The surface that the binder covered, on a tyrosine specific protein phosphatases domain-containing protein from Pseudomonadota, was built mostly from loops and a stretch of helix. It offered aromatic and aliphatic side chains interspersed with charged ones. All structures and binding outcomes described here were computed, and none was measured.

Target sequence: MWTWSLNWNEVHSDLVVGSCPMTAQDLTRIHDRTGVDGVLCVQSDECLGHFGIDYSEHLRHGERIGLDMRRVPMRDFDVADQRRHLANAVRVLGELLSAGRRVYVHCTAGLGRAPLVVVGRLTLAEMMSEAEAFALVKERRPGAVPSPEALAGCRADLVRLHRARIEAEAGRIYRQRSAAGWPGDAESDWLEAERTVLRSALDLPL

Starting minibinder, 73 residues: MSKEEKNYIEIFADLILASFEKKYGRKPSLEEMKEFLKEMFYSKEHIEYAIEYLKKKLGLTEEEVKILKEVMK

In silico complex, binder last:
Amino acid sequence: MWTWSLNWNEVHSDLVVGSCPMTAQDLTRIHDRTGVDGVLCVQSDECLGHFGIDYSEHLRHGERIGLDMRRVPMRDFDVADQRRHLANAVRVLGELLSAGRRVYVHCTAGLGRAPLVVVGRLTLAEMMSEAEAFALVKERRPGAVPSPEALAGCRADLVRLHRARIEAEAGRIYRQRSAAGWPGDAESDWLEAERTVLRSALDLPL
Amino acid sequence: MSKEEKNYIEIFADLILASFEKKYGRKPSLEEMKEFLKEMFYSKEHIEYAIEYLKKKLGLTEEEVKILKEVMK
Repeated sequence: MWTWSLNWNEVHSDLVVGSCPMTAQDLTRIHDRTGVDGVLCVQSDECLGHFGIDYSEHLRHGERIGLDMRRVPMRDFDVADQRRHLANAVRVLGELLSAGRRVYVHCTAGLGRAPLVVVGRLTLAEMMSEAEAFALVKERRPGAVPSPEALAGCRADLVRLHRARIEAEAGRIYRQRSAAGWPGDAESDWLEAERTVLRSALDLPL
Repeated sequence: MSKEEKNYIEIFADLILASFEKKYGRKPSLEEMKEFLKEMFYSKEHIEYAIEYLKKKLGLTEEEVKILKEVMK
């Protein structure tokens, strides 16, 4: 029988994925044991309510002990909701990392939504392949089940939203390589443009 | 559905039941379990697996399972 416990794994440089703090004191334990100074909570209001978590109390306590506390709610088991909110969670994670934070990313159990946010950051913003990112996170956080469908949907939504920028950037890449006499094709120009534009879009402030 | 996904559903169901008993000092009624299933799970496949897990864990009758399955409508 599974029972809740506070547990975590470092999945990548400055990225710790784990279960939720059930109490304000759990935040102190996380801070002391992992050395994080940033926390990204992706628990939904429904999850917080079911587990009796007063997020306002956790926020005040975390800030008191020096944690940069952020929250981007996602509903567990809801692929559409995760798809919808993943870009924002990746952006907020990026803000924490850019500020030099070591970050604890958590949902309730640390097996679904939080691993997904890390995969999203590594792929959509940091150019790691999806195969590599999923393998890394599942290896480092045993039992993790980040949604490939939510990630793919999120990428498709971002491409659709930024189509004009991607087209303009692909045109710029084409002109630059043509002027330099370098080989290439339209597909590779587009893919490079996509990566550049998406990384830029995900580093914008909220 | 993978073994890891089934395990995750079991963990989540156990946590909901444990949290409920801590808060109220009793097990949830069938109607309260229907509310949990509908609120916390969004796929018919996940709900069906959660119900089968709860049947085994709580010793539910086939009639009780039929009542819980009403949430999949």

The binder met this surface with helix 1, helix 2 and the loop after helix 2. Each trial mutated the best design so far, and mutations were carried forward only if the variant ranked higher.

Trial 1 made I11V+I16L in helix 1, where I11 lay against target W2 and I16 grazed target F51. The ranking was essentially unchanged. V11 left W2 and only brushed target A109 and L111, while L16 settled against target H50 and F51, so a loss and a gain may have cancelled.

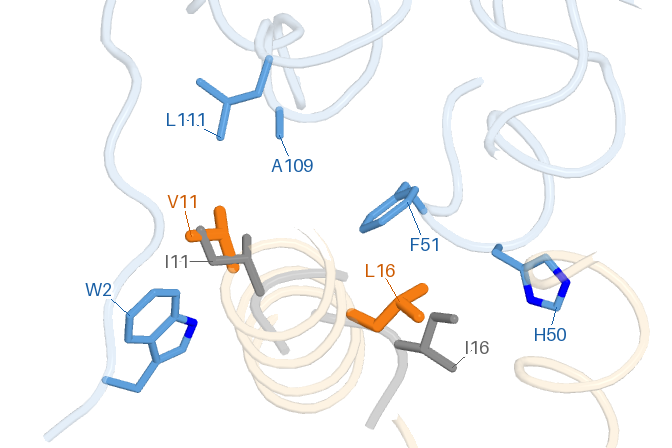
I11V+I16L, with old side chains in gray, new ones in orange, and target W2, H50, F51, A109 and L111 in blue. Here and below, any dashes link polar atoms that lie close in one sampled model; only those that persist from model to model count as bonds in the text.

In trial 2, Y42K replaced a loop tyrosine that hydrogen-bonded to target R75 and rested on F77 and D78. The variant ranked about level. K42 formed a salt bridge with target D78, but its closeness to the positive R75 probably offset that gain.

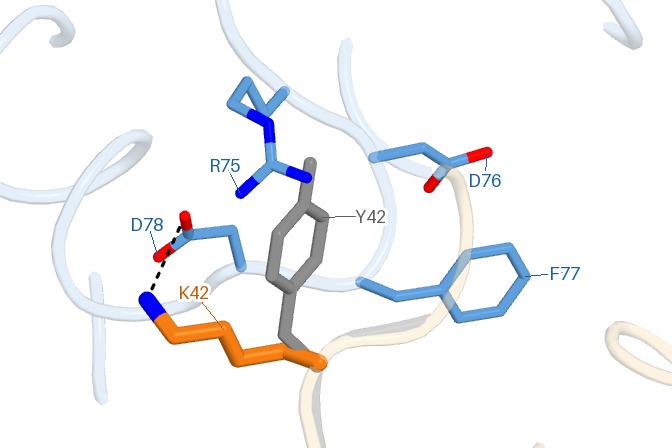
Y42K beside target R75, F77 and D78.

Trial 3, F41D, changed the neighboring loop residue, whose ring lay on target F77. This design ranked far lower. It could not be placed reliably on the target, plausibly because a carboxylate is a poor partner for a nonpolar ring.

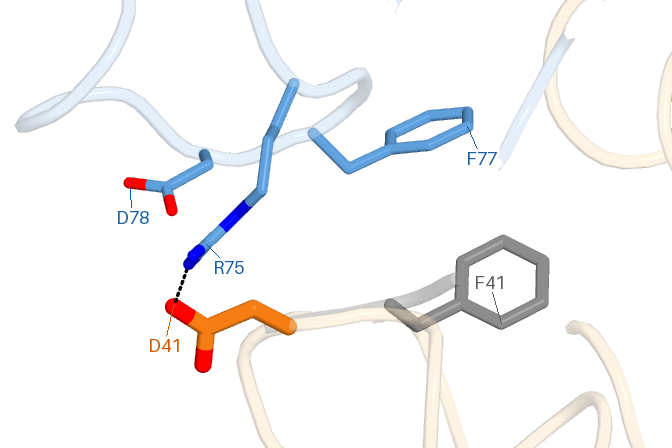
F41D with target R75, F77 and D78.

Trial 4 combined E4R+M40H. E4, early in helix 1, skimmed target G143 and V145, and M40 in helix 2 sat against target E46, C47 and H50. The pair ranked far lower. No dependable binding geometry emerged, and neither mutation could be blamed individually.

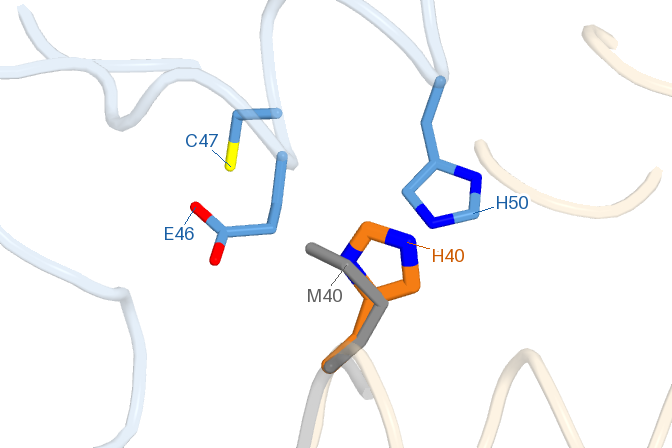
M40H, overlaid on the earlier design's pose, near target E46, C47 and H50.

Trial 5 introduced F12L+E39Y. F12 in helix 1 nestled among target C47, F51, F77 and T108, while E39 in helix 2 hydrogen-bonded to target H50 near the like-charged E46. The result ranked lower. L12 retained only F77, and Y39 scarcely reached H50. Leucine probably underfilled the ring's space, though the lost hydrogen bond may also have mattered.

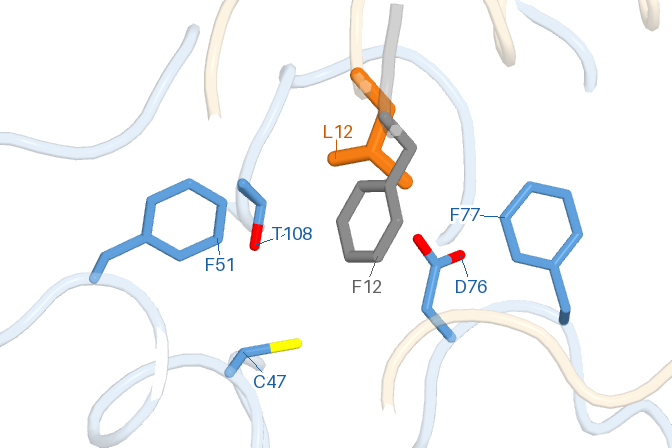
F12L among target C47, F51, F77 and T108.

In trial 6, E5F altered a helix 1 glutamate that leaned on target V145. It ranked higher and became the best design so far. F5 reached target F77 as well as V145, suggesting that this nonpolar patch suited a ring better than a charge.

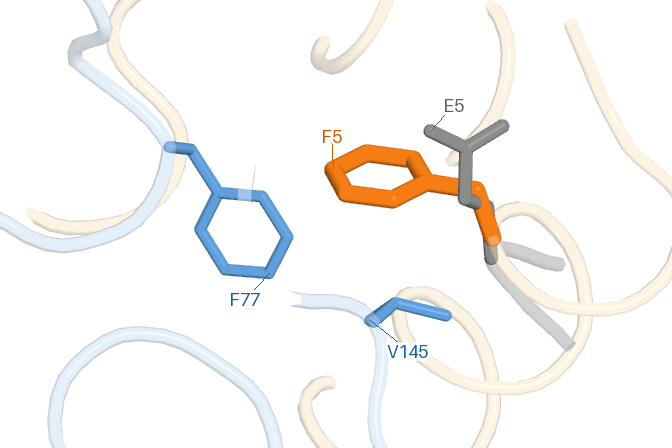
E5F next to target F77 and V145.

Trial 7 applied Y8R+S19L+Y42F. In helix 1, Y8 hydrogen-bonded to target D76 and contacted F77, L111 and V145, and S19 touched target F51. Y42 lay against target R75 and D78. The variant ranked far lower, and its placement was too uncertain to reveal which change was responsible.

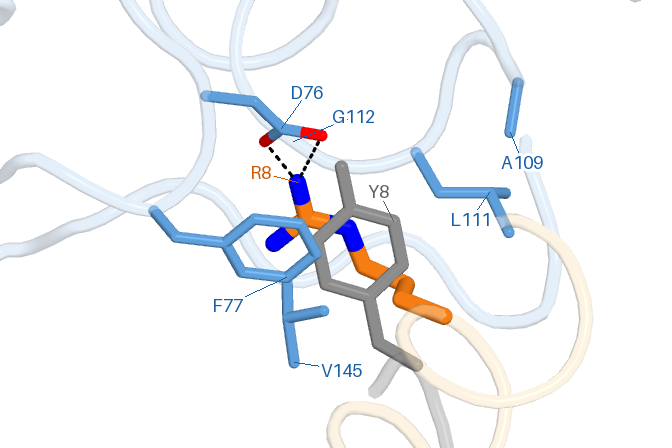
Y8R with target D76, F77, L111 and V145.

Trial 8, Y8R+I16V+K22N, replaced the same tyrosine along with I16, then touching target H50, and K22, which had no stable partner. This combination also ranked far lower. R8 made a salt bridge with target D76, and V16 met target F51. Since both R8 variants fell, a charge beside target F77, L111 and V145 was a likely cost, although Y8R was never tested alone.

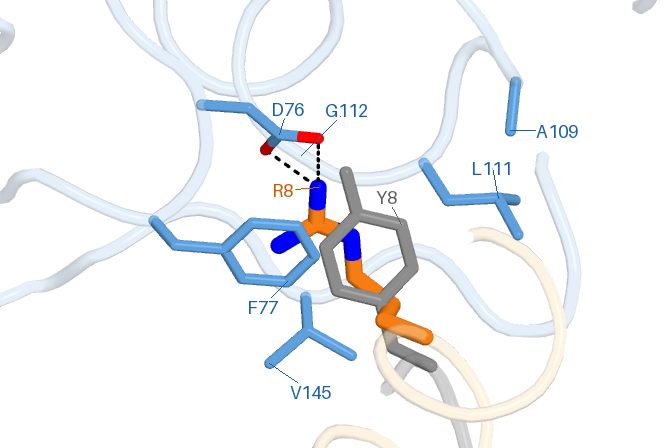
Y8R amid target D76, F77, L111, G112 and V145.

Trial 9 reversed a charge in helix 3 with K57E, at a position lacking any persistent target contact. The ranking held steady. E57 only brushed target M1, probably too peripheral a contact to matter.

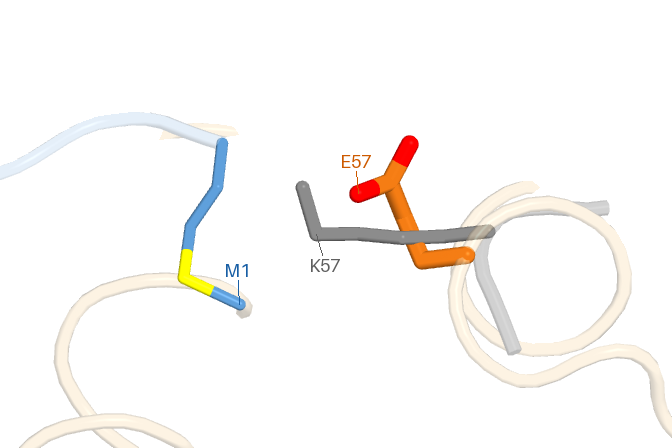
K57E near target M1.

Trial 10 made I16L+E39D, where I16 rested on target H50 and E39 by then only grazed target E46 and H50. The design ranked far higher, and both mutations were kept. D39 sat against both residues and hydrogen-bonded to H50, while L16 lightly touched target H50 and F51. The shorter acid may have presented its carboxylate better to the histidine, but its contribution was not isolated.

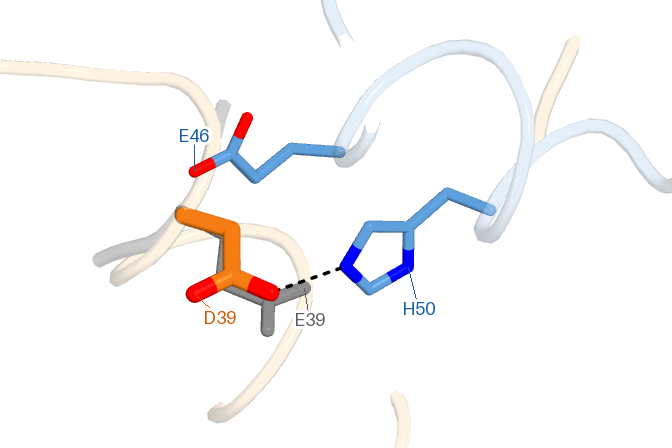
E39D beside target E46 and H50.

In trial 11, L15M exchanged a helix 1 leucine lying against target W2, W4 and F51. Its rank was about the same. The flexible methionine reached target T108 and A109 but gave up W2, apparently an even trade.

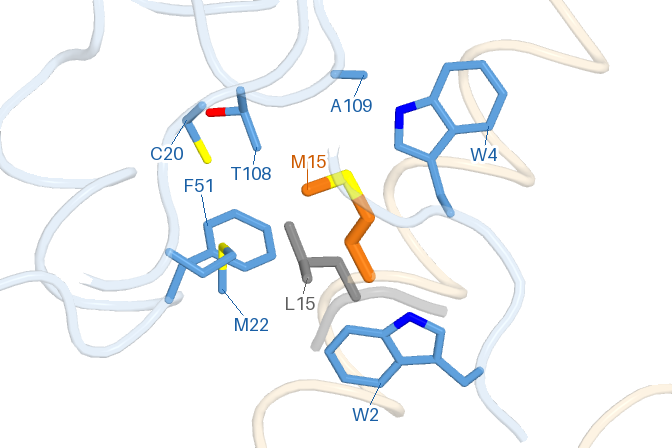
L15M among target W2, W4, F51, T108 and A109.

Trial 12, A13L+L15M+E21Q, repeated that exchange and altered two helix 1 residues with no lasting target contacts. Together they ranked higher and were carried forward. M15 now also reached target M22, Q21 met target M1, and binder E4 gained a salt bridge with target K138. L13 stayed off the interface. Because L15M alone had been neutral, the gain presumably required at least one of its companions.

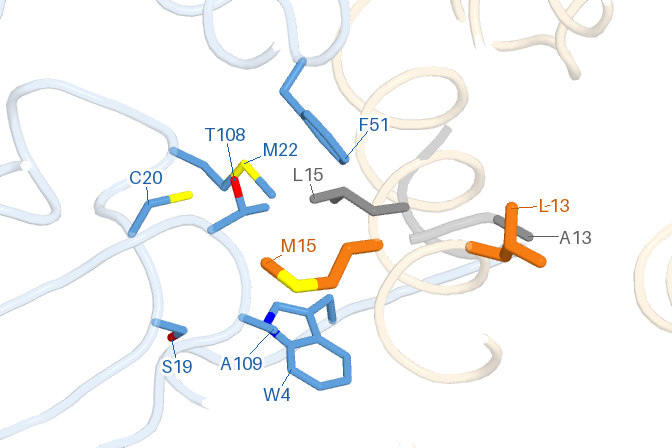
A13L+L15M with target W4, M22, F51, T108 and A109.

Trial 13 introduced E4S+F41I+Y42P. E4 paired with target K138, F41 lay on target F77, and Y42 hydrogen-bonded to target R75. The variant ranked lower. I41 and P42 both touched F77, but the salt bridge and hydrogen bond were gone. Those losses, or proline's constraint on the loop, could explain the decline.

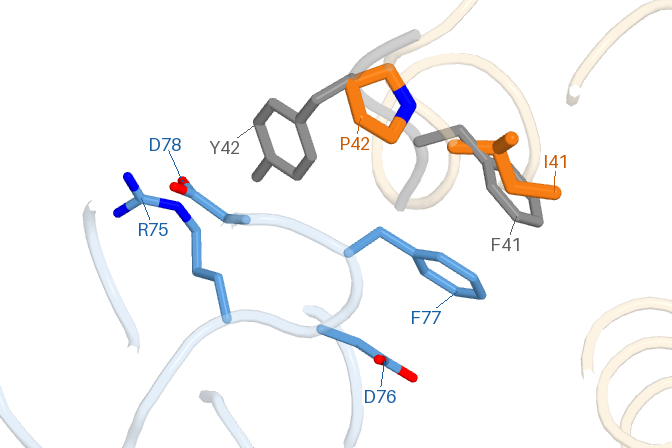
F41I+Y42P near target R75, F77 and D78.

In trial 14, S19E replaced a serine that hydrogen-bonded to the backbone of target F51. The ranking hardly moved. E19 bonded instead to target W4 and lay along M22 and F51, so the new contacts seemingly just replaced the old.

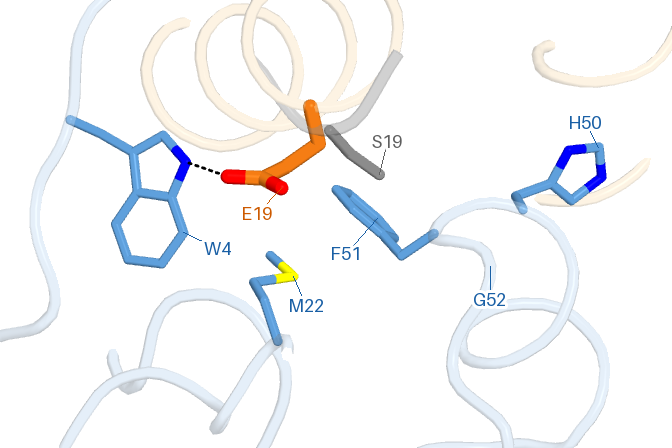
S19E with target W4, M22 and F51.

Trial 15 made M40Y, at the methionine contacting target E46 and C47. It ranked alongside the best design so far. Y40 hydrogen-bonded to target H50 and the E46 backbone, but losses elsewhere, including binder E4's salt bridge, may have absorbed the benefit.

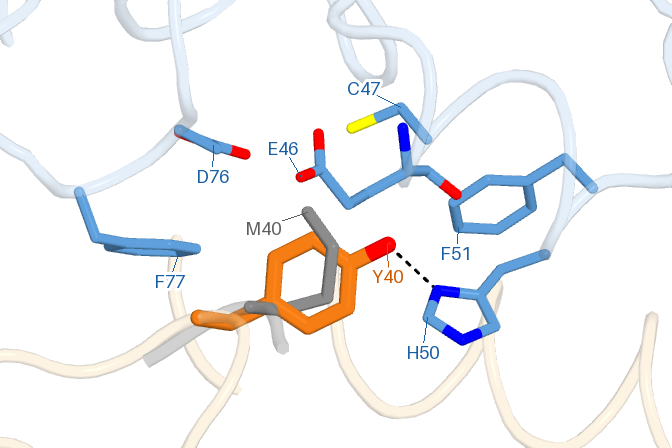
M40Y beside target E46, C47 and H50.

Trial 16, Y8F+Y42F, removed the hydroxyls from the tyrosines that hydrogen-bonded to target D76 and R75, respectively. There was no clear change in rank. F8 still lay among target F77, L111 and V145, and F42 against target R75, F77 and D78, suggesting that the rings mattered more than the hydrogen bonds.

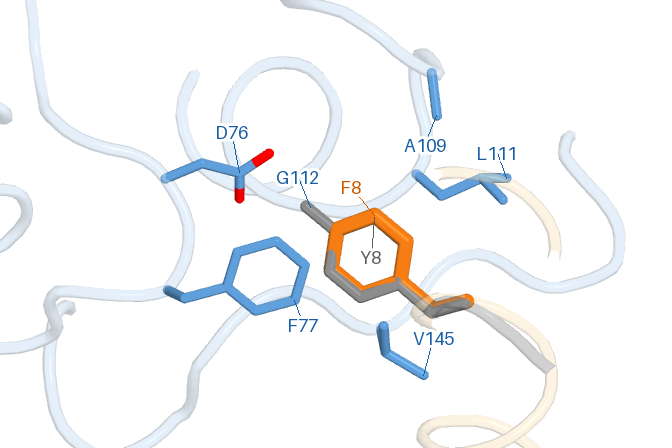
Y8F among target D76, F77, L111 and V145.

Trial 17 combined M15Y+K27F+F41W. M15 contacted target W4, M22, F51, T108 and A109, while the loop residues K27 and F41 touched target W2 and F77, respectively. The design ranked far lower. Y15 hydrogen-bonded to target N7 and the S5 backbone but lost M22 and T108. F27 stayed on W2, and W41 left F77 for target R75 and D78. The bulkier rings at 15 and 41 may have fitted poorly, though the effects were not separated.

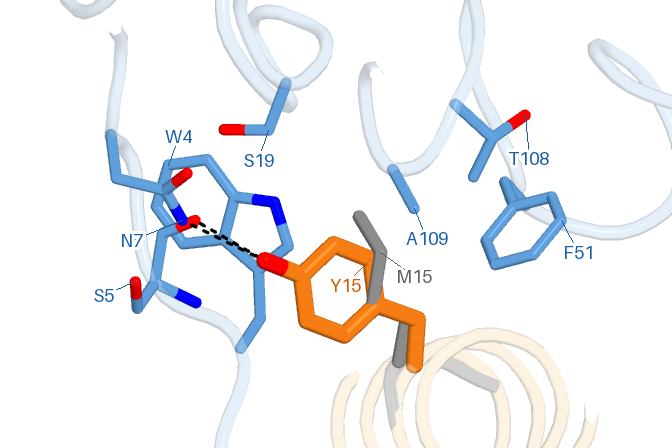
M15Y with target W4, S5, N7, F51, T108 and A109.

The best design overall came from trial 12. It carried E5F+A13L+L15M+I16L+E21Q+E39D, ranked far higher than the start, and had a confidently predicted interface.

Final sequence: MSKEFKNYIEIFLDMLLASFQKKYGRKPSLEEMKEFLKDMFYSKEHIEYAIEYLKKKLGLTEEEVKILKEVMK

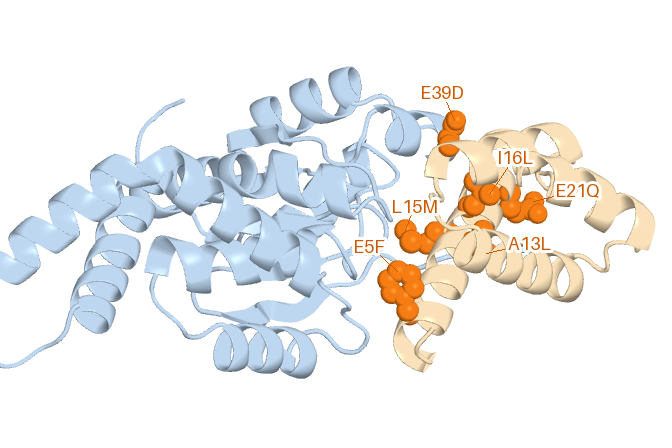
The final complex, with the target in pale blue, the binder in pale orange, and side chains that differ from the start as orange spheres.

Against this target, the predictions favored a hydrophobic face on helix 1, supported by the loop after helix 2. Aromatic rings at binder positions 5, 8, 12 and 41 gathered around target F77, and phenylalanine appeared to serve as well as tyrosine at 8 and 42. Methionine or leucine at binder position 15 covered target W4 and F51. The largest predicted gain came from leucine at 16 together with aspartate at 39, which hydrogen-bonded to target H50. Binder positions 19, 42 and 57 tolerated a new charge, and 40 accepted tyrosine.

The clearest thing to avoid, by these predictions, was aspartate at binder position 41. Arginine at 8, leucine at 12, histidine at 40, proline at 42 and bulkier rings at 15 and 41 were also suspect, although each appeared only alongside other mutations.